# Designing a minibinder against a bacterial response regulatory domain-containing protein

The target is a bacterial response regulatory domain-containing protein.

Target sequence: MIILRYLYGSPIYLIKKENPMNDKFMSDKIRVMVIDDEVHMVHLISRMLEGFGFVPIESGSGKNALNILDEMLERDEILPDIITCDISMPNINGYEFLTIVKENPKLAHIPIIMLTAMGQMSEAKHAKEMGASDYITKPFSAMSLVDILREHVSK

Starting minibinder: MDFEELFERLPEEDREALREMAESDEVDDSELQRFQLLVGVVLPDRENLRDPEEQRRFFREFKRWLRSQ

In silico complex, binder last:
């Protein structure tokens, strides 16, 4: 792919690649923050997402996820492109996490997919009302999660 | 779908977890969730079981196969 650049006011074409900063972005891949208090689930979802070409950012709690996002903002680092967040977590649950993120103007743009326990239509509707982009009920297949992530990622 | 191929592609940690699950014919949602994600790790390009009832049946059959090994 050729990238257009200007020289002396005229457009010219440049070879796109180069520059170590692009390695830092993993520039062609979608960053997915994965939040679940079950450590083995975070690792397993992350391994699966890597196989589909995503870049996982893992968090074992809502609090740790907020700390990571705050640090990214303070250091002007690249934010996740999309977040998956389990609803049922101790201390800061998924609803509280969702609310905090959507109330922060610098984070509110990030789509959040809620992972919910089976059979709770009211939970799903509540999450959507609070600003979640979508939800998926457990148990879900790998492809179902990948489809939802691809659907909601701004591209 | 070849159960042996699926199982042999898994790391030992995952194989051991599946052996423990296979000690019972019951399929709980947590076990099913783990199994579905493991299928996705091993076979990322495969369009697979999206129907919950078929997922449970497939996993139950996998458990039976594993116990017979």
């Amino acid at each position: 792919m050729i990238i257009l650049r200007y020289l002396y006011g005229s457009p010219i074409y440049l070879i796109k690649k180069e520059n170590p900063m692009n390695d830092k972005f993993m520039s062609d891949k979608i960053r997915v923050m994965v939040i679940d208090d079950e450590v083995h689930m975070v690792h397993l979802i992350s391994r699966m997402l890597e196989g589909f070409g995503f870049v996982p950012i893992e968090s074992g709690s809502g609090k740790n996820a907020l700390n990571i996002l705050d640090e990214m903002l303070e250091r002007d680092e690249i934010l996740p492109d999309i977040i998956t967040c389990d609803i049922s977590m101790p201390n800061i649950n998924g609803y509280e996490f969702l609310t905090i993120v959507k109330e922060n103007p610098k984070l509110a743009h990030i789509p959040i997919i809620m992972l919910t326990a089976m059979g709770q239509m009211s939970e799903a509707k509540h999450a959507k009302e609070m600003g979640a982009s979508d939800y998926i009920t457990k148990p879900f297949s790998a492809m179902s999660l990948v489809d939802i992530l691809r659907e909601h990622v701004s591209k | 779908m070849d159960f042996e191929e699926l199982f042999e592609r898994l790391p030992e940690e995952d194989r051991e977890a599946l052996r423990e699950m296979a000690e019972s014919d019951e399929v709980d949602d947590s076990e099913l969730q783990r199994f579905q994600l493991l299928v996705g790790v091993v076979l990322p390009d495969r369009e697979n079981l999206r129907d919950p009832e078929e997922q449970r049946r497939f996993f139950r059959e996998f458990k039976r196969w594993l116990r017979s090994q």

All structures and outcomes here come from computational prediction, and none has been tested experimentally.

## Binder helix 3 and the loops

The first mutant changes the binder's proline 11 to tyrosine and glutamine 36 to glutamate, and is predicted to be very harmful. Pro11, in a loop, only grazes target Arg47, while Gln36, in helix 3, brushes target Phe140, Ser141 and Ala142. The mutant has no reliable pose, and such light contacts do not explain why. The starting design remains the current lead.

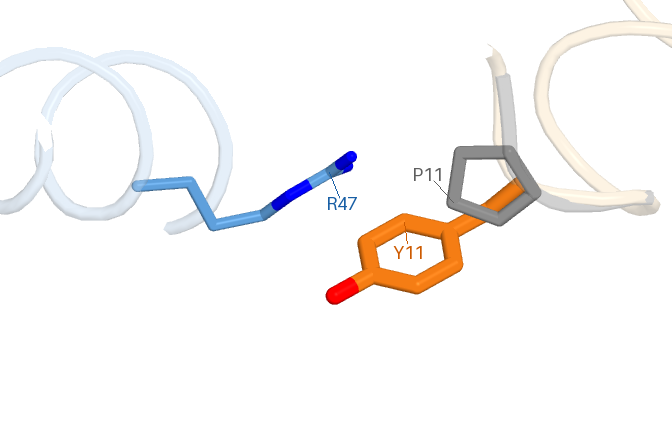
Proline 11 to tyrosine near target Arg47, overlaid on the earlier pose, with the old side chain gray, the new one orange and target residues blue. Each close-up shows one of several predicted models, with close polar atoms joined by dashes; the description keeps to bonds found in a majority of the models.

Changing glutamine 33 to valine is predicted to impair binding severely. In the lead, this helix 3 residue packs against target Met41, Pro139 and Phe140 and hydrogen-bonds to the Phe140 backbone. Valine is shorter and has no polar side-chain group, which may be why no dependable pose emerges.

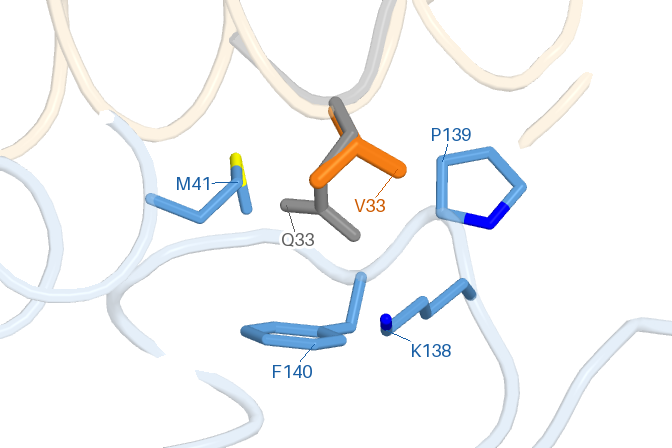
Glutamine 33 to valine, overlaid on the earlier pose, with target Met41, Lys138, Pro139 and Phe140.

With leucine 38 to isoleucine and proline 44 to glutamate, the modelled interface improves, and this mutant becomes the current lead. Both positions actually loosen: Ile38 only skims target Leu44, which leucine packed against, and the loop residue Glu44 lacks proline's contact with target Phe52. However, binder Val41 shifts from target Arg47 toward Gly51 and Phe52, and binder Asn48 reaches target Met143. This reseating may explain the gain, though neither change can be credited alone.

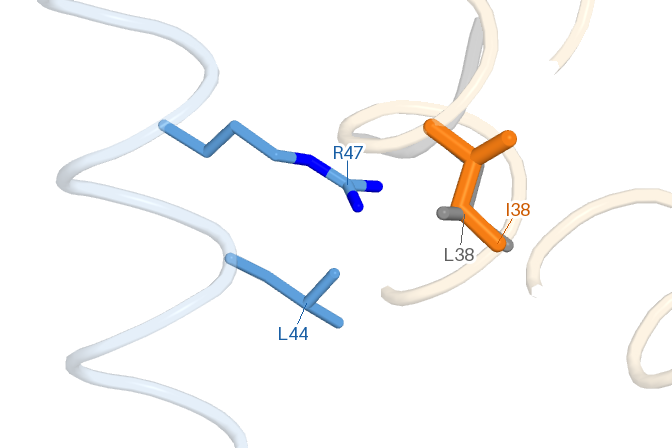
Leucine 38 to isoleucine, with target Leu44 and Arg47.

For glutamine 33 to valine together with glycine 40 to asparagine, the predicted effect is strongly negative. Gly40, in helix 3, lies just within reach of target Phe52 and Ala142, so a side chain might crowd them. Yet Val33 alone already leaves the pose uncertain, as it is here, so little is learned about position 40.

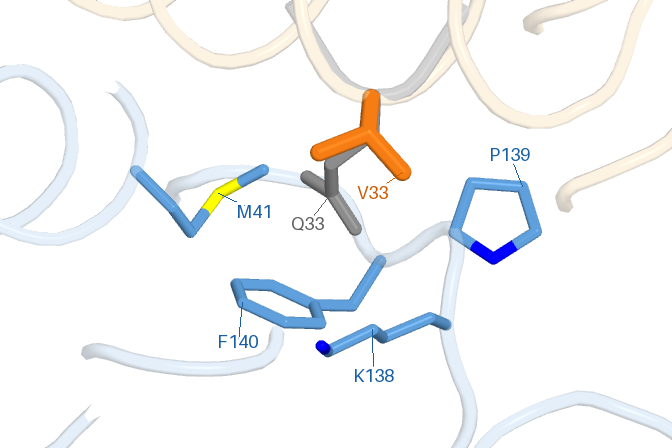
Glutamine 33 to valine, overlaid on the earlier pose, beside target Met41, Pro139 and Phe140.

Glutamine 36 to asparagine is predicted to be helpful and is carried forward. The lead's glutamine rests against target Ser141. Asparagine keeps that contact, packs against target Phe140 and hydrogen-bonds to its backbone. Being one carbon shorter seems to put the amide at a better distance from this loop.

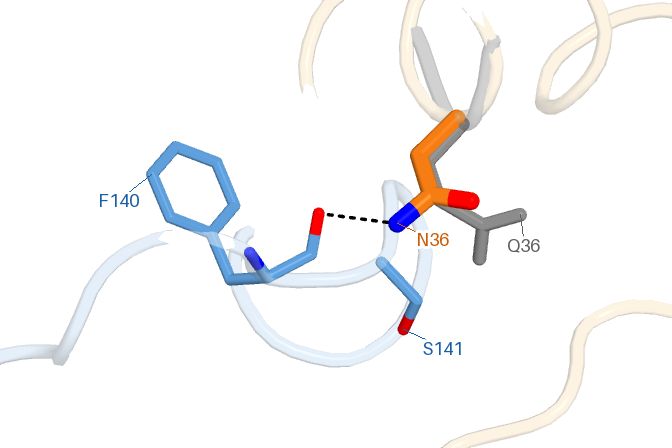
Glutamine 36 to asparagine, with target Phe140 and Ser141.

## Binder helices 2 and 3 and the target's Glu38–Ile45 stretch

The next mutant, alanine 17 to glutamate with serine 30 to arginine, is predicted to improve binding and takes over as the current lead. Neither original residue has a consistent target contact. Glu17, in helix 2, now packs against target His40 and hydrogen-bonds to it, while Arg30, in helix 3, forms a salt bridge with target Glu38. Both longer side chains reach complementary polar partners, so either could contribute. Binder Glu44 also settles against target Phe52.

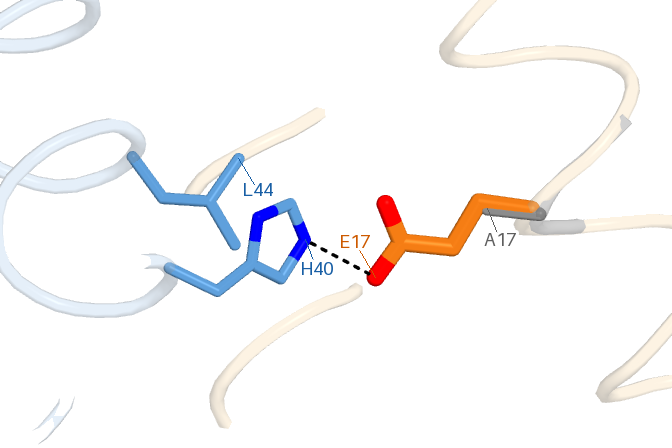
Alanine 17 to glutamate, with target His40 and Leu44.

Changing glutamate 17 back to alanine and leucine 32 to tyrosine makes the modelled interface deteriorate sharply. Ala17 gives up target His40, although binder Arg34 picks up a hydrogen bond to it. Tyr32 lies against target Pro139 as leucine does. The loss of glutamate probably matters, but the bulkier ring may share the blame.

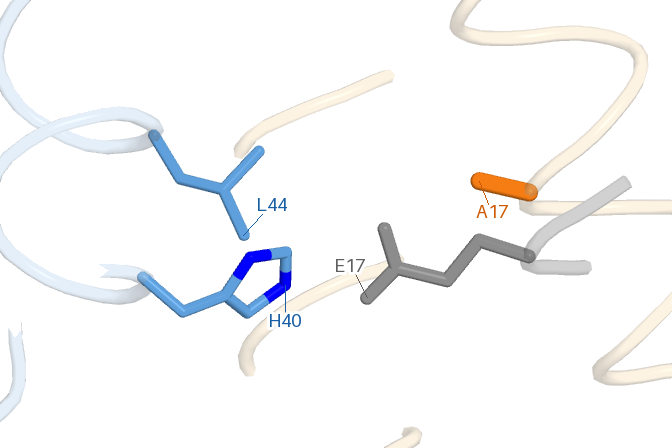
Glutamate 17 to alanine, with target His40 and Leu44.

Glutamine 33 to alanine, paired with glutamate 44 to valine, is predicted to be very harmful. The model cannot place this mutant with confidence. Alanine can supply neither Gln33's reach nor its hydrogen bond to target Phe140, making it the likelier cause, though the effect of Val44 is not isolated.

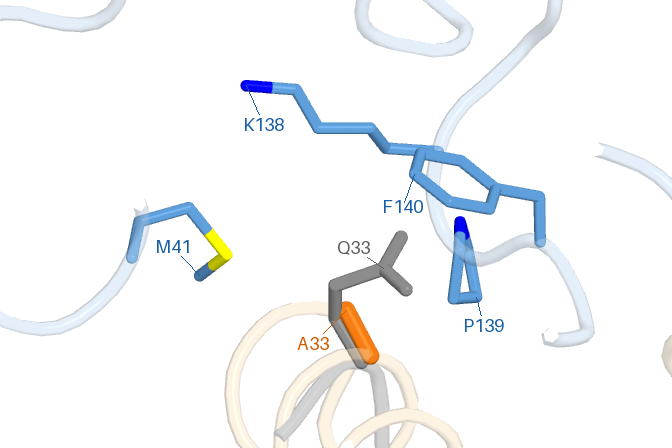
Glutamine 33 to alanine, overlaid on the earlier pose, with target Met41, Pro139 and Phe140.

The predicted effect of leucine 37 to phenylalanine with aspartate 51 to asparagine is strongly negative. Leu37 nestles against target Leu44 and Ile45, whereas the loop residue Asp51 makes no lasting target contact. A rigid aromatic ring may not fit the leucine's hydrophobic site, but without a trustworthy pose this remains a guess.

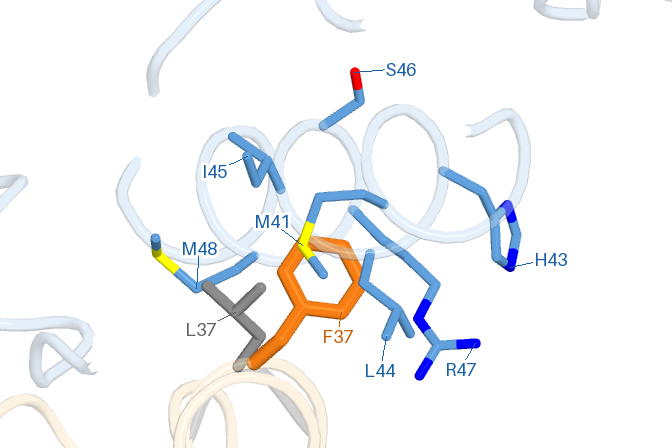
Leucine 37 to phenylalanine, overlaid on the earlier pose, among target Met41, Leu44, Ile45 and Met48.

Glutamate 17 to serine is predicted to impair binding. Both the packing and the hydrogen bond with target His40 disappear. Serine is polar but apparently too short to bridge the gap. As a lone change, it supports a contribution from Glu17 itself.

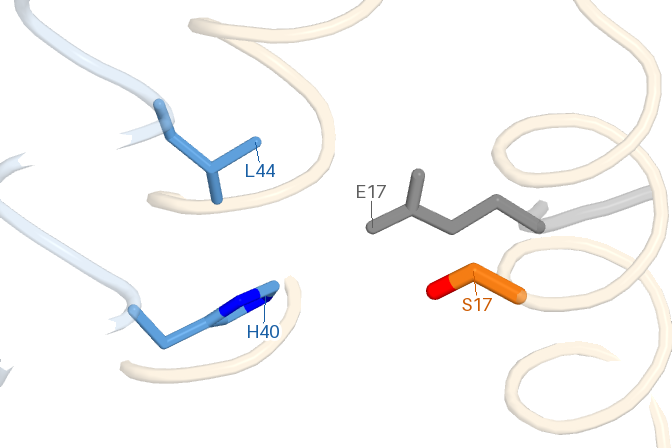
Glutamate 17 to serine, with target His40 and Leu44.

## The binder loop facing target Phe52

Aspartate 2 to serine with glutamate 44 to lysine is predicted to be harmless but no improvement, so the current lead stays. Neither residue at position 2 engages the target. Lys44 keeps the contact with target Phe52 and adds a hydrogen bond to the backbone of target Gly51, with no net benefit.

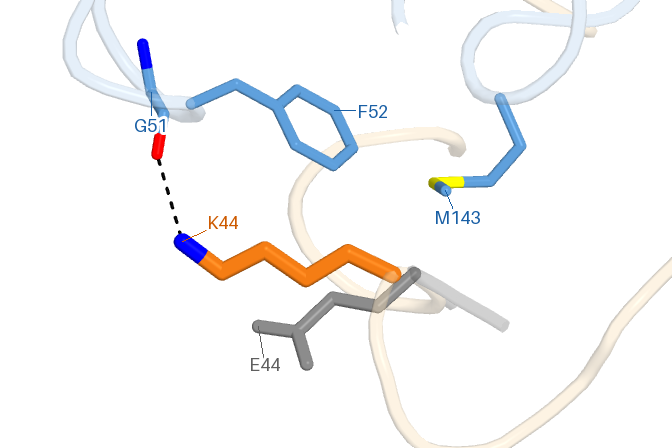
Glutamate 44 to lysine, with target Gly51, Phe52 and Met143.

Glutamate 44 to arginine with glutamine 55 to tryptophan leaves the modelled interface about as good as before, and neither change is kept. Arg44 makes the same contacts as lysine. In helix 4, Trp55 packs against target Ser141, which glutamine only brushes. Extra contacts evidently need not make a better design.

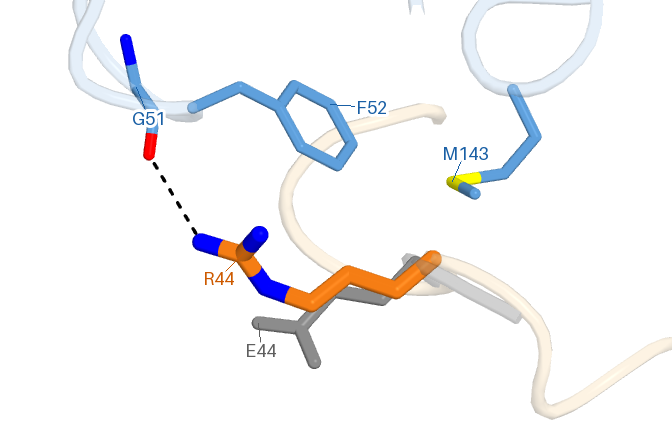
Glutamate 44 to arginine, with target Gly51, Phe52 and Met143.

## Binder helix 3 and its adjoining loop

With asparagine 36 to tryptophan, the modelled interface deteriorates. The large ring still touches target Ser141 but loses both the packing against target Phe140 and the hydrogen bond to its backbone. This suggests that a well-placed amide matters more here than bulk.

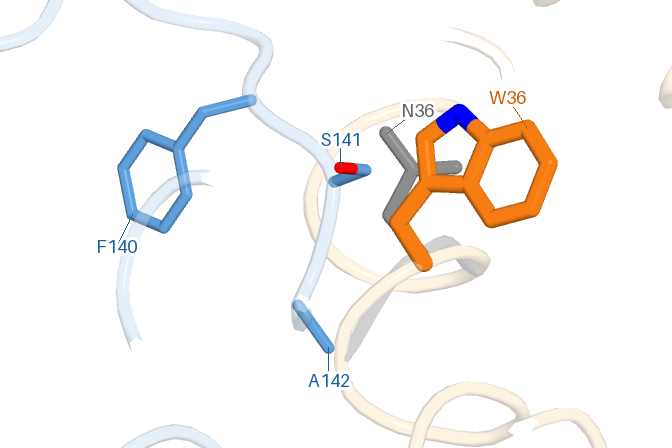
Asparagine 36 to tryptophan, with the old binder overlaid on the new pose beside target Phe140, Ser141 and Ala142.

Arginine 34 to phenylalanine with leucine 37 to proline is predicted to impair binding severely. Both original residues lean on target Leu44, and Leu37 also meets target Ile45. No reliable pose remains. Proline lacks the backbone NH that a helix needs and probably distorts helix 3, although Phe34 may contribute too.

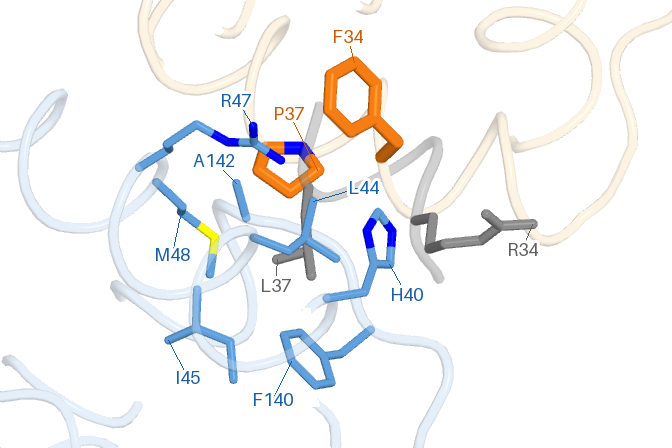
Leucine 37 to proline and arginine 34 to phenylalanine, with target His40, Leu44, Ile45 and Met48.

For glutamine 33 to tyrosine with isoleucine 38 to leucine, the predicted effect is negative. Tyr33 retains the packing against target Met41, Pro139 and Phe140 and adds Lys138, but the backbone hydrogen bond is gone. Leu38 meets target Leu44 much as isoleucine does. The missing bond is a plausible cause, though the two changes are not separated.

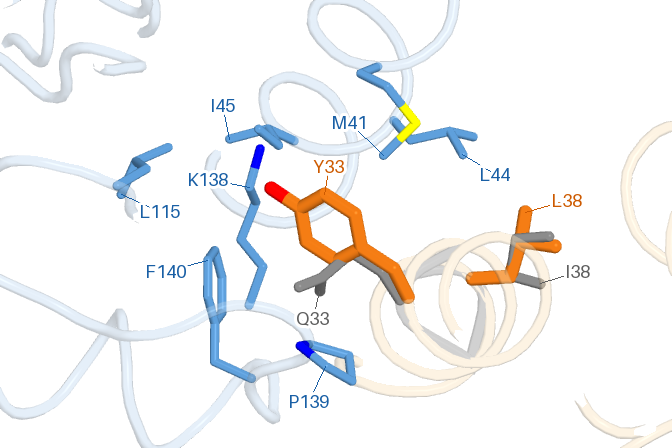
Glutamine 33 to tyrosine and isoleucine 38 to leucine, with target Met41, Leu44, Lys138, Pro139 and Phe140.

Glutamate 44 to aspartate is predicted to be neutral and is not adopted. The shorter side chain lets go of target Phe52, while binder Leu37 gains target Met48 and binder Asn48 and Leu49 gain target Met143 and Ser141. The Phe52 contact from this position appears dispensable.

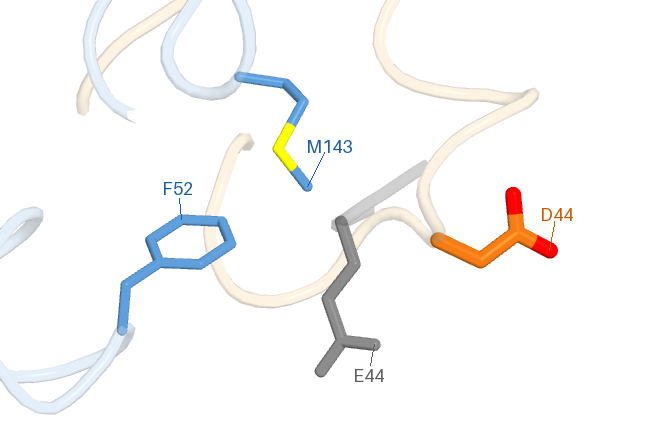
Glutamate 44 to aspartate, with target Phe52 and Met143.

Glutamine 33 to glutamate is predicted to be harmful. Glutamate keeps target Met41 and Pro139 and touches Lys138, but loses both the packing and the hydrogen bond with Phe140. It has nearly glutamine's shape, yet its carboxylate cannot donate a hydrogen bond, which points to the amide as the important feature.

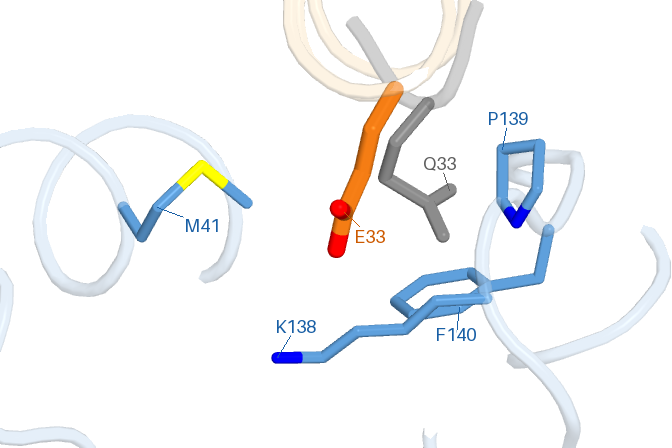
Glutamine 33 to glutamate, with target Met41, Lys138, Pro139 and Phe140.

## What the target wants from a binder

The best design, predicted to be far better than the start and modelled with a confident interface, carries Glu17, Arg30, Asn36, Ile38 and Glu44.

Final sequence: MDFEELFERLPEEDREELREMAESDEVDDRELQRFNLIVGVVLEDRENLRDPEEQRRFFREFKRWLRSQ

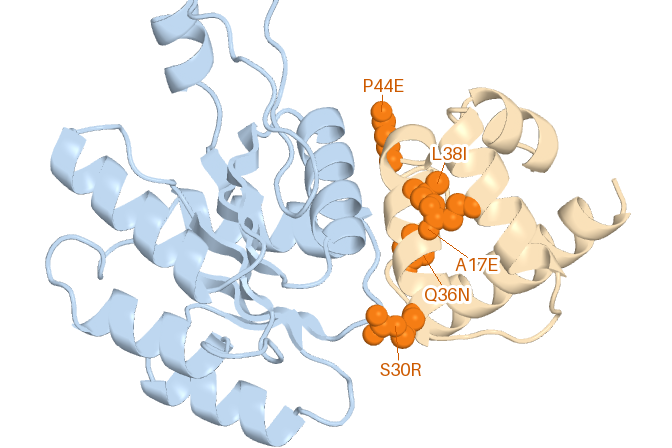
The final complex, with the target pale blue, the binder pale orange and side chains that differ from the start as orange spheres.

The predictions favor a binder whose helix 3 presents amides to the backbone of target Phe140: glutamine at position 33 and the shorter asparagine at 36. Beside them, binder Leu37 and Ile38 cover the hydrophobic patch around target Leu44, and Val41 covers target Met48, Gly51 and Phe52.

Around this core, the predictions favor a glutamate at position 17, long enough to reach target His40. The best design also has salt bridges from binder Asp14, Arg30 and Arg50 to target Arg47, Glu38 and Asp147, respectively, although none is tested alone. Binder position 44 tolerates either charge.

The predictions argue against replacing Gln33, shortening Glu17 or putting tryptophan at 36. Phenylalanine and proline at 37 also look risky, though each appears only alongside another change.